The target is an archaeal MoaD family protein.

Target sequence: MRVKVQLFATLRRFGKEFEVEGNSLEEILKKLAERLGEEFYREIFDENGKIRSDRIITVDGRNIKDERPKLKEGSVIAIFPPIAGG

Starting antibody Fv, with heavy (HC) and light (LC) chains each numbered sequentially: VH: QVQLVQSGAEVKKPGSSVKVSCKASGGTFSNFAISWVRQAPGQGLEWMGGINLYVDFTNYAQKFQGRVTITADESTSTAYMELSSLRSEDTAVYYCARLALYVDLKKSTFSIFFDIWGQGTTVTVSS VL: QSALTQPASVSASPGQSITISCTGTSSGLFDDIGPSWYQQHPGKAPKLLIFDSDIRASGVSHRFSGSKSGNTASLTISGLQAEDEADYYCSSLDENDLIVFGTGTKVTVL

Here is the predicted structure of the unmutated complex.
């Protein structure tokens, strides 16, 4: 599947939007981190290689904590840094 | 339908602490992000910090770092703000407000905004 | 923390239109972020008017409109009425993901 990853707020220092191929959220974000480097990796993944639980991440407008919709061709993943707002 | 109701006015001496409560009714409190915003007499609005219960994240404005503690009790749907080492310039109205996020995926833009406000709590610090 | 600059006061007669600016320090600050606007009457809590630069909150009069360009956002009040006499604030994230308010604008209806 080819998807778009949009970065928001201070994450935009790494770029605004990327096209990435992958079959899962984790695969897509790992591929993107290989392209963007260690600083980006540390923004998304914890020391155990898991996606940080305090990031706001949506897939096609749905927060991944509410439901885990399956990725489809043309899906949009949106990522925010930790914000004290929801 | 969501409401935020704050605790009553407080009169405090310099050097003491104050803890203001903000009780939510309606909605699902565990999904809320609550900020604290103060306003000194005749002055503008000043963001102090907030707690995002949905992602378990708390952050503070640099000016208040070390003096403010923001917490929540999900069993009572209540957020708290505690300000320590009070000074006369801490005399203000303290508001709690719910922060919301809007995302426009087509424009790749976003907005954060306070859609629900508490009634305010006056804290007076005097000797 | 970066401030958002607003004019201290604006006044006009009933029926006229006014515009309140909200300017950040970073060029293009509002390219990717839509600020919000609040109305505050004396002794009352602020009330949301506009979010995402131009979207009116539920129940807000169509006399209120907003726009943005670069690092400046604008709130326009058309058909000014006596009840519009209040303080107005913009708000956004700053460059460090912290929430900031504008300096505030007192609107006087003559």

All structures and binding changes here come from a computational model, and none has been measured.

## Round 1: HC F57Y

For binding to the target, HC F57Y is predicted to be inconsequential. In CDR-H2, either ring lies against target Pro82, Ile83 and Ala84, and the added hydroxyl finds no hydrogen-bond partner on the target. The baseline keeps HC Phe57.

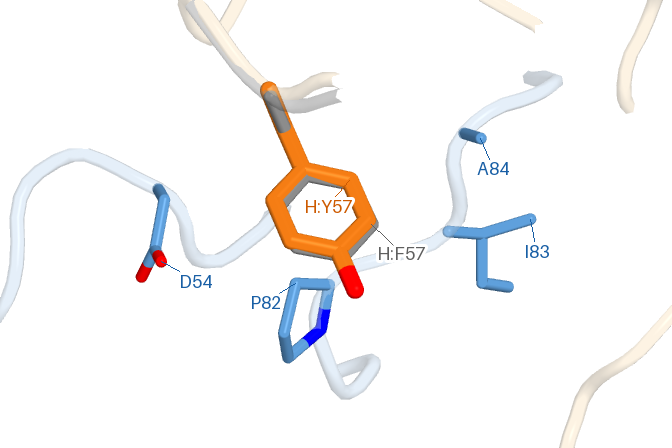
HC F57Y beside target Pro82, Ile83 and Ala84, with the old side chain in gray, the new one in orange and target residues in blue. The close-ups each come from a single predicted structure, whose polar contacts are dashed; a bond that most other predictions lack is treated as absent in the text.

## Round 2: LC D32Q

By the model's reckoning, the LC D32Q variant is a far stronger binder than the baseline. The original CDR-L1 aspartate forms salt bridges with target Arg12 and Lys16. Glutamine gives these up but still rests against Arg12, and it also packs against target Ala9 and hydrogen-bonds to its backbone.

Salt bridges to flexible side chains often barely repay the cost of shedding water, so a neutral amide anchored to the backbone may be the better trade. This variant becomes the baseline.

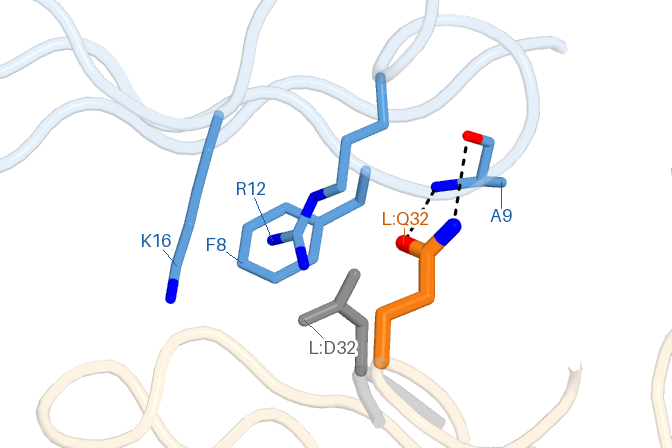
LC D32Q with target Phe8, Ala9, Arg12 and Lys16.

## Round 3: HC F110Y and LC D97L

With HC F110Y and LC D97L, the binder is predicted to hold the target less firmly. In CDR-H3, Tyr110 meets target Phe8, Ala9 and Phe80 just as phenylalanine does. In CDR-L3, Leu97 touches target Thr10, Pro81 and Ile83 but cannot reproduce the aspartate's hydrogen bonds to the Thr10 side chain and backbone. LC Leu93 also loses contact with target Ile83.

The missing hydrogen bonds are a plausible cause, though neither mutation is tested alone. Both are dropped.

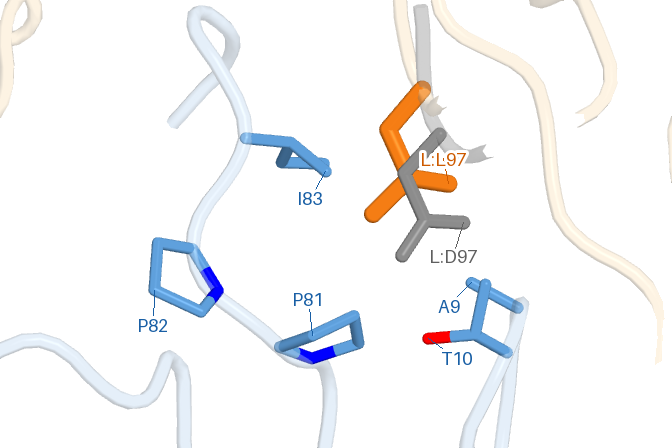
LC D97L near target Thr10, Pro81 and Ile83.

## Round 4: HC A100S

HC A100S is expected to leave binding as is. Neither residue at this CDR-H3 position makes lasting contact with the target. Elsewhere, HC Asn52 loses a hydrogen bond to the backbone of target Gly85, and HC Leu101 loses contact with target Gly86, which suggests these interactions at the very end of the chain matter little. HC Ala100 stays.

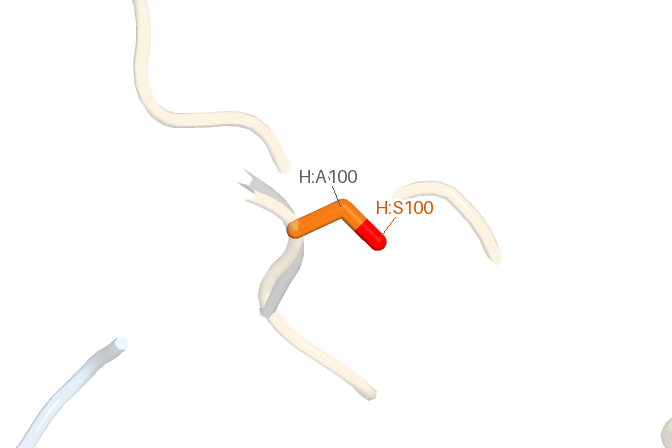
HC A100S, with no target residue near enough to be drawn.

## Round 5: HC Y54L

Relative to the baseline, HC Y54L probably binds better, according to the model. This CDR-H2 tyrosine sits against target Asn63, Lys65 and Asp66, hydrogen-bonding to Asn63 and Asp66. Leucine keeps only the packing with Asn63 and Lys65. However, HC Asn31 now hydrogen-bonds to target Asp66, and HC Ser108 gains contact with target Lys16.

The smaller side chain may suit the aliphatic stem of target Lys65 while letting another binder residue take over the polar role. HC Leu54 is carried forward.

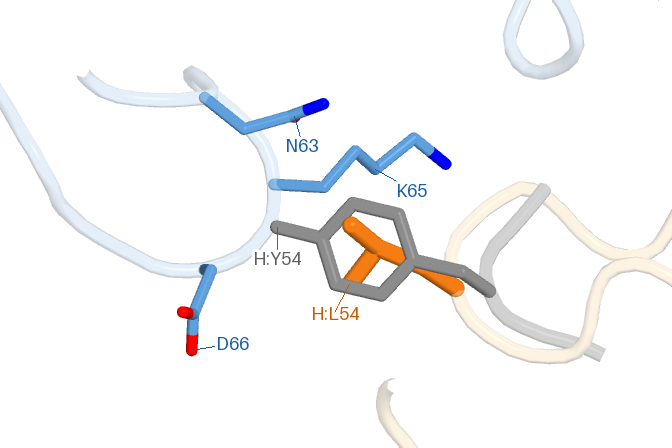
HC Y54L facing target Asn63, Lys65 and Asp66.

## Round 6: HC V55I and LC I33R

For predicted binding, the combination of HC V55I and LC I33R is beneficial. In CDR-H2, Val55 touches target Asp54 and Ile56, and isoleucine's extra carbon extends that reach to target Lys65 and Pro82. In CDR-L1, Ile33 has no persistent target contact, and arginine only grazes target Ala9.

Fuller packing at HC 55 looks the likelier explanation, but this round cannot separate the two mutations. Both join the baseline.

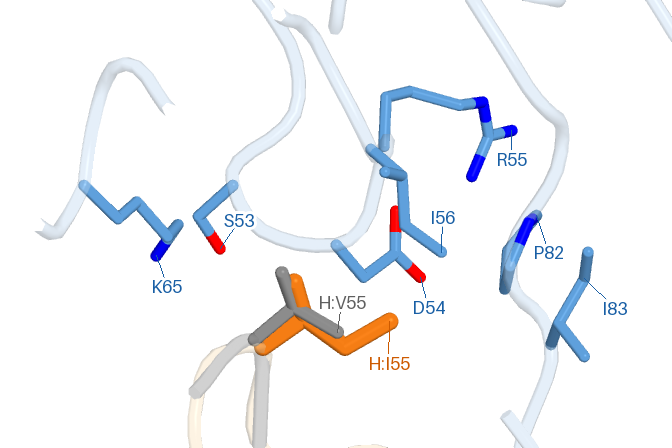
HC V55I among target Asp54, Ile56, Lys65 and Pro82.

## Round 7: HC L101T

The model makes the HC L101T variant a weaker binder than the baseline. This CDR-H3 leucine leans on target Phe80. The shorter, polar threonine leaves that ring and hydrogen-bonds to the backbone of target Gly86, while HC Leu105 loses contact with target Asp60.

A bond to a presumably mobile terminal glycine seems a poor replacement for covering an aromatic surface. HC Leu101 is retained.

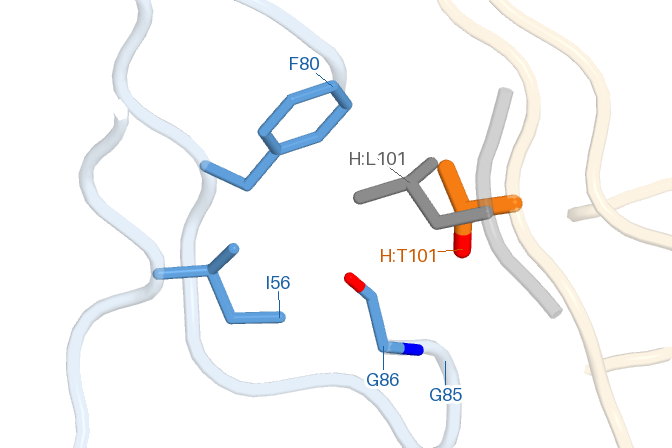
HC L101T with target Phe80, Gly85 and Gly86.

## Round 8: HC T58Y

With HC T58Y, the modelled binder holds the target about as firmly as before. Although it neighbours HC Phe57 in CDR-H2, this position does not consistently engage the target as either threonine or tyrosine. The extra bulk apparently has nothing to work on, and the baseline is unchanged.

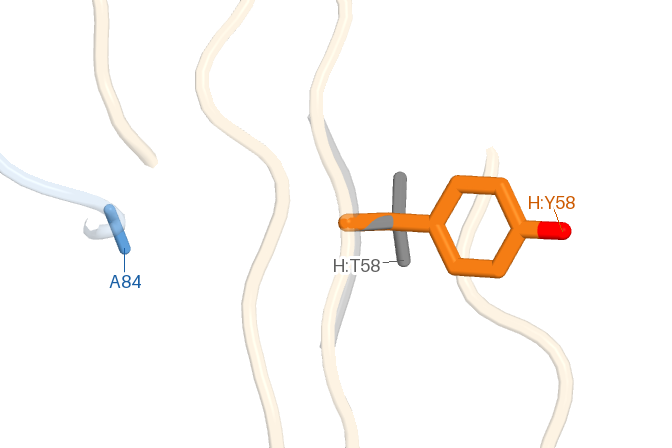
HC T58Y, shown with target Ala84.

## Round 9: HC S108Y

HC S108Y is expected to leave binding about where it is. In CDR-H3, Ser108 hydrogen-bonds to target Gln6 and Arg12 and touches Phe8 and Lys16. Tyrosine loses the side-chain bonds and the Phe8 contact, but keeps its backbone bond to Arg12 and the Lys16 contact. It also packs against target Gln6 and Glu17, hydrogen-bonding to the latter.

Gains and losses seem to cancel. HC Leu105 again parts from target Asp60, hinting that this loss is not the main problem in round 7. HC Ser108 stays.

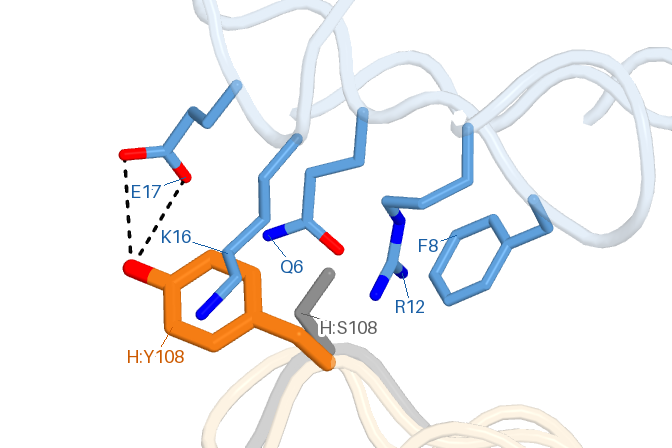
HC S108Y alongside target Gln6, Arg12, Lys16 and Glu17.

## Round 10: HC T58K and HC V103I

Relative to the baseline, HC T58K with HC V103I is predicted to bind much the same. HC Lys58 finds no steady partner on the target. In CDR-H3, Ile103 covers target Phe8 and Phe80 as valine already does, so the extra carbon reaches no new residue, unlike the one at HC 55. Neither mutation is kept.

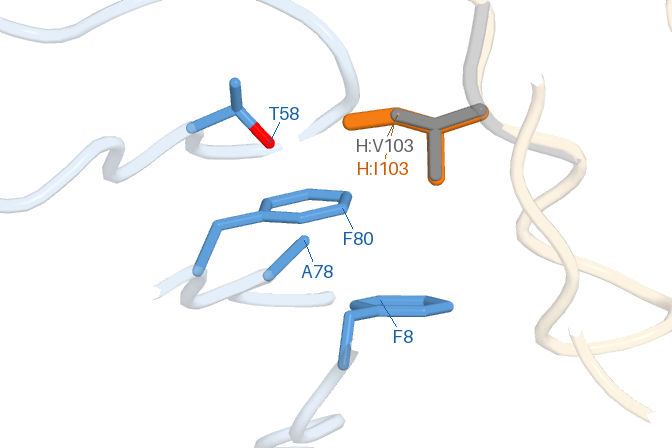
HC V103I near target Phe8, Ala78 and Phe80.

## Round 11: HC G50Y and HC S108D

For computed binding, pairing HC G50Y with HC S108D is very harmful. Gly50 in CDR-H2 only brushes target Ala84, whereas tyrosine packs against target Ile83 and hydrogen-bonds to its backbone. Meanwhile, HC Asn52 loses its own bond to that backbone and its contact with Ala84. HC Phe57 loses target Ile83 and picks up target Asp54.

HC Asp108 forms salt bridges with target Arg12 and Lys16 but gives up serine's hydrogen bonds and Phe8 contact. The tyrosine may disrupt the grip on the target's tail, and the new charge may be a poor bargain, as LC Asp32 seems to be beside the same basic pair. Either could contribute, and both are discarded.

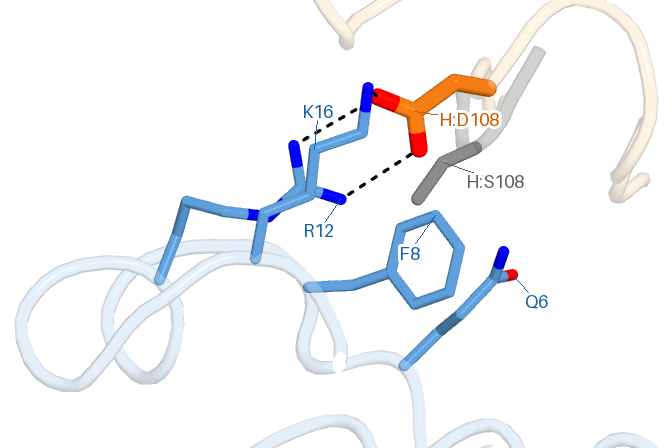
HC S108D with target Gln6, Phe8, Arg12 and Lys16.

## Round 12: HC I55V and HC F110I

By the model's estimate, the variant with HC I55V and HC F110I is a far weaker binder than the baseline. HC Val55 retains only target Asp54, losing Ile56, Lys65 and Pro82. HC Ile110 still meets target Phe8 and Phe80 but no longer Ala9.

The losses spread: HC Asn31, Leu54 and Leu101 part from target Asp66, Lys65 and Phe80, respectively. Shrinking both side chains may loosen the fit broadly, although each one's share is unknown. The baseline keeps HC Ile55 and Phe110.

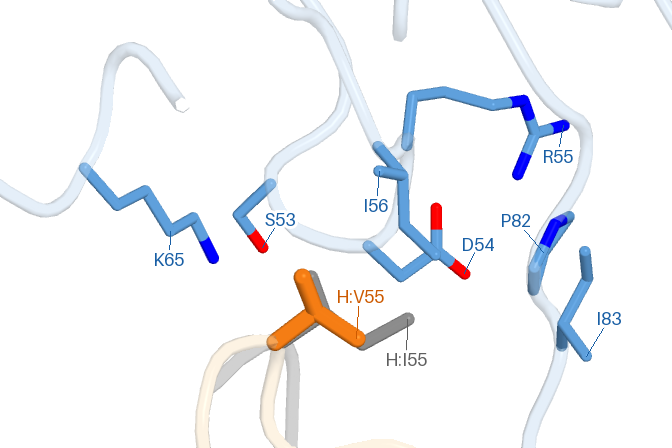
HC I55V beside target Asp54, Ile56, Lys65 and Pro82.

## Round 13: HC N31K

With HC N31K, the binder is predicted to hold the target just as firmly. This CDR-H1 position swaps a hydrogen bond to target Asp66 for a salt bridge and packing with the same residue. Desolvating and ordering the lysine may use up whatever the charge pair offers. HC Asn31 remains.

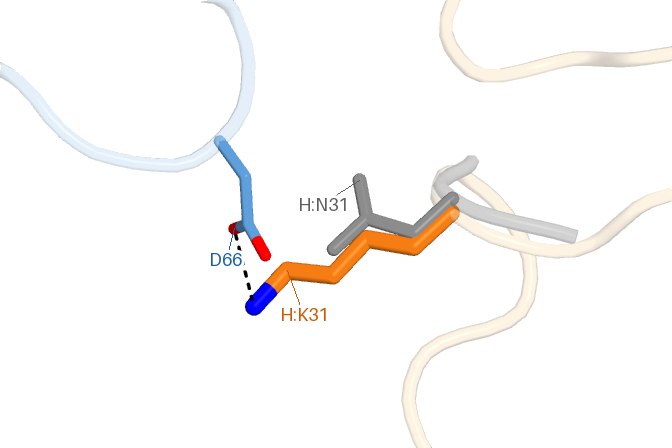
HC N31K next to target Asp66.

## Round 14: HC N59D

HC N59D is expected to leave binding unchanged. Both asparagine and aspartate make only glancing contact with target Ala84 from this CDR-H2 position, and the new charge finds no partner on the target. The mutation is not adopted.

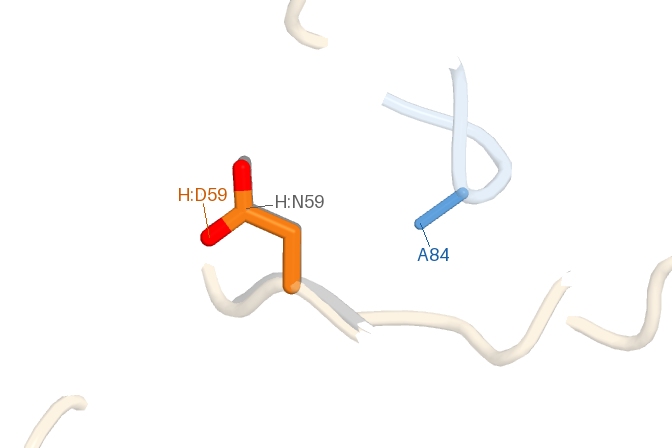
HC N59D near target Ala84.

## Round 15: HC N59L

Compared with the baseline, HC N59L probably binds the same, going by the model. Leucine also just skims target Ala84, so the position seems too peripheral for added hydrophobicity to count. HC Asn59 stays.

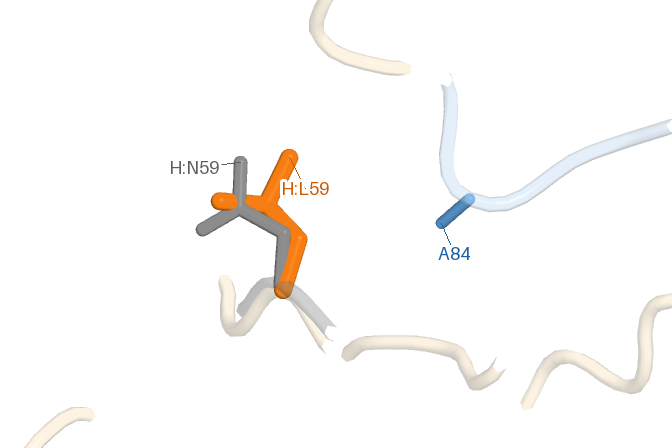
HC N59L near target Ala84.

## The resulting design

The best design overall is the one from round 6, carrying HC Y54L, HC V55I, LC D32Q and LC I33R. It is predicted to bind far better than the start, and its interface is modelled with confidence.

Final sequence: VH: QVQLVQSGAEVKKPGSSVKVSCKASGGTFSNFAISWVRQAPGQGLEWMGGINLLIDFTNYAQKFQGRVTITADESTSTAYMELSSLRSEDTAVYYCARLALYVDLKKSTFSIFFDIWGQGTTVTVSS VL: QSALTQPASVSASPGQSITISCTGTSSGLFDQRGPSWYQQHPGKAPKLLIFDSDIRASGVSHRFSGSKSGNTASLTISGLQAEDEADYYCSSLDENDLIVFGTGTKVTVL

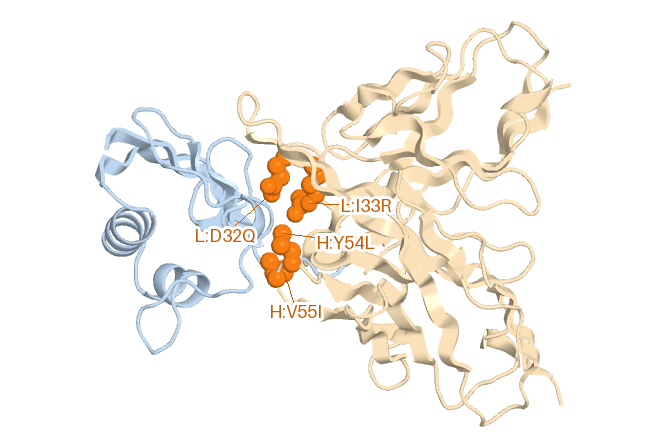
The whole final complex, with the target in pale blue, the binder in pale orange and side chains that differ from the start as orange spheres.

## What this target wants from a binder

The predictions favor hydrophobic cover over target Phe8 and Phe80, supplied by HC Leu101, Val103 and Phe110. Around target Lys65 they favor aliphatic side chains: leucine at HC 54 and, judging from paired mutations, isoleucine at HC 55. The target's tail, from Pro82 to Ala84, is held by an aromatic ring at HC 57 and the amide of HC Asn52, with HC Gly50 apparently leaving room.

The favored polar contacts are well-placed hydrogen bonds: LC Gln32 to the backbone of target Ala9, LC Asp97 to target Thr10, and HC Ser108 to target Gln6 and Arg12, though tyrosine does about as well at HC 108. Salt bridges to target Arg12, Lys16 or Asp66 show no predicted advantage, and the substitutions tried at HC 58, 59 and 100 make little difference.

The predictions argue against a short polar residue at HC 101. Less certainly, since those mutations come in pairs, they also argue against bulk at HC 50, negative charge at HC 108, shrinking HC 55 or 110, and replacing LC Asp97 with a side chain that cannot hydrogen-bond.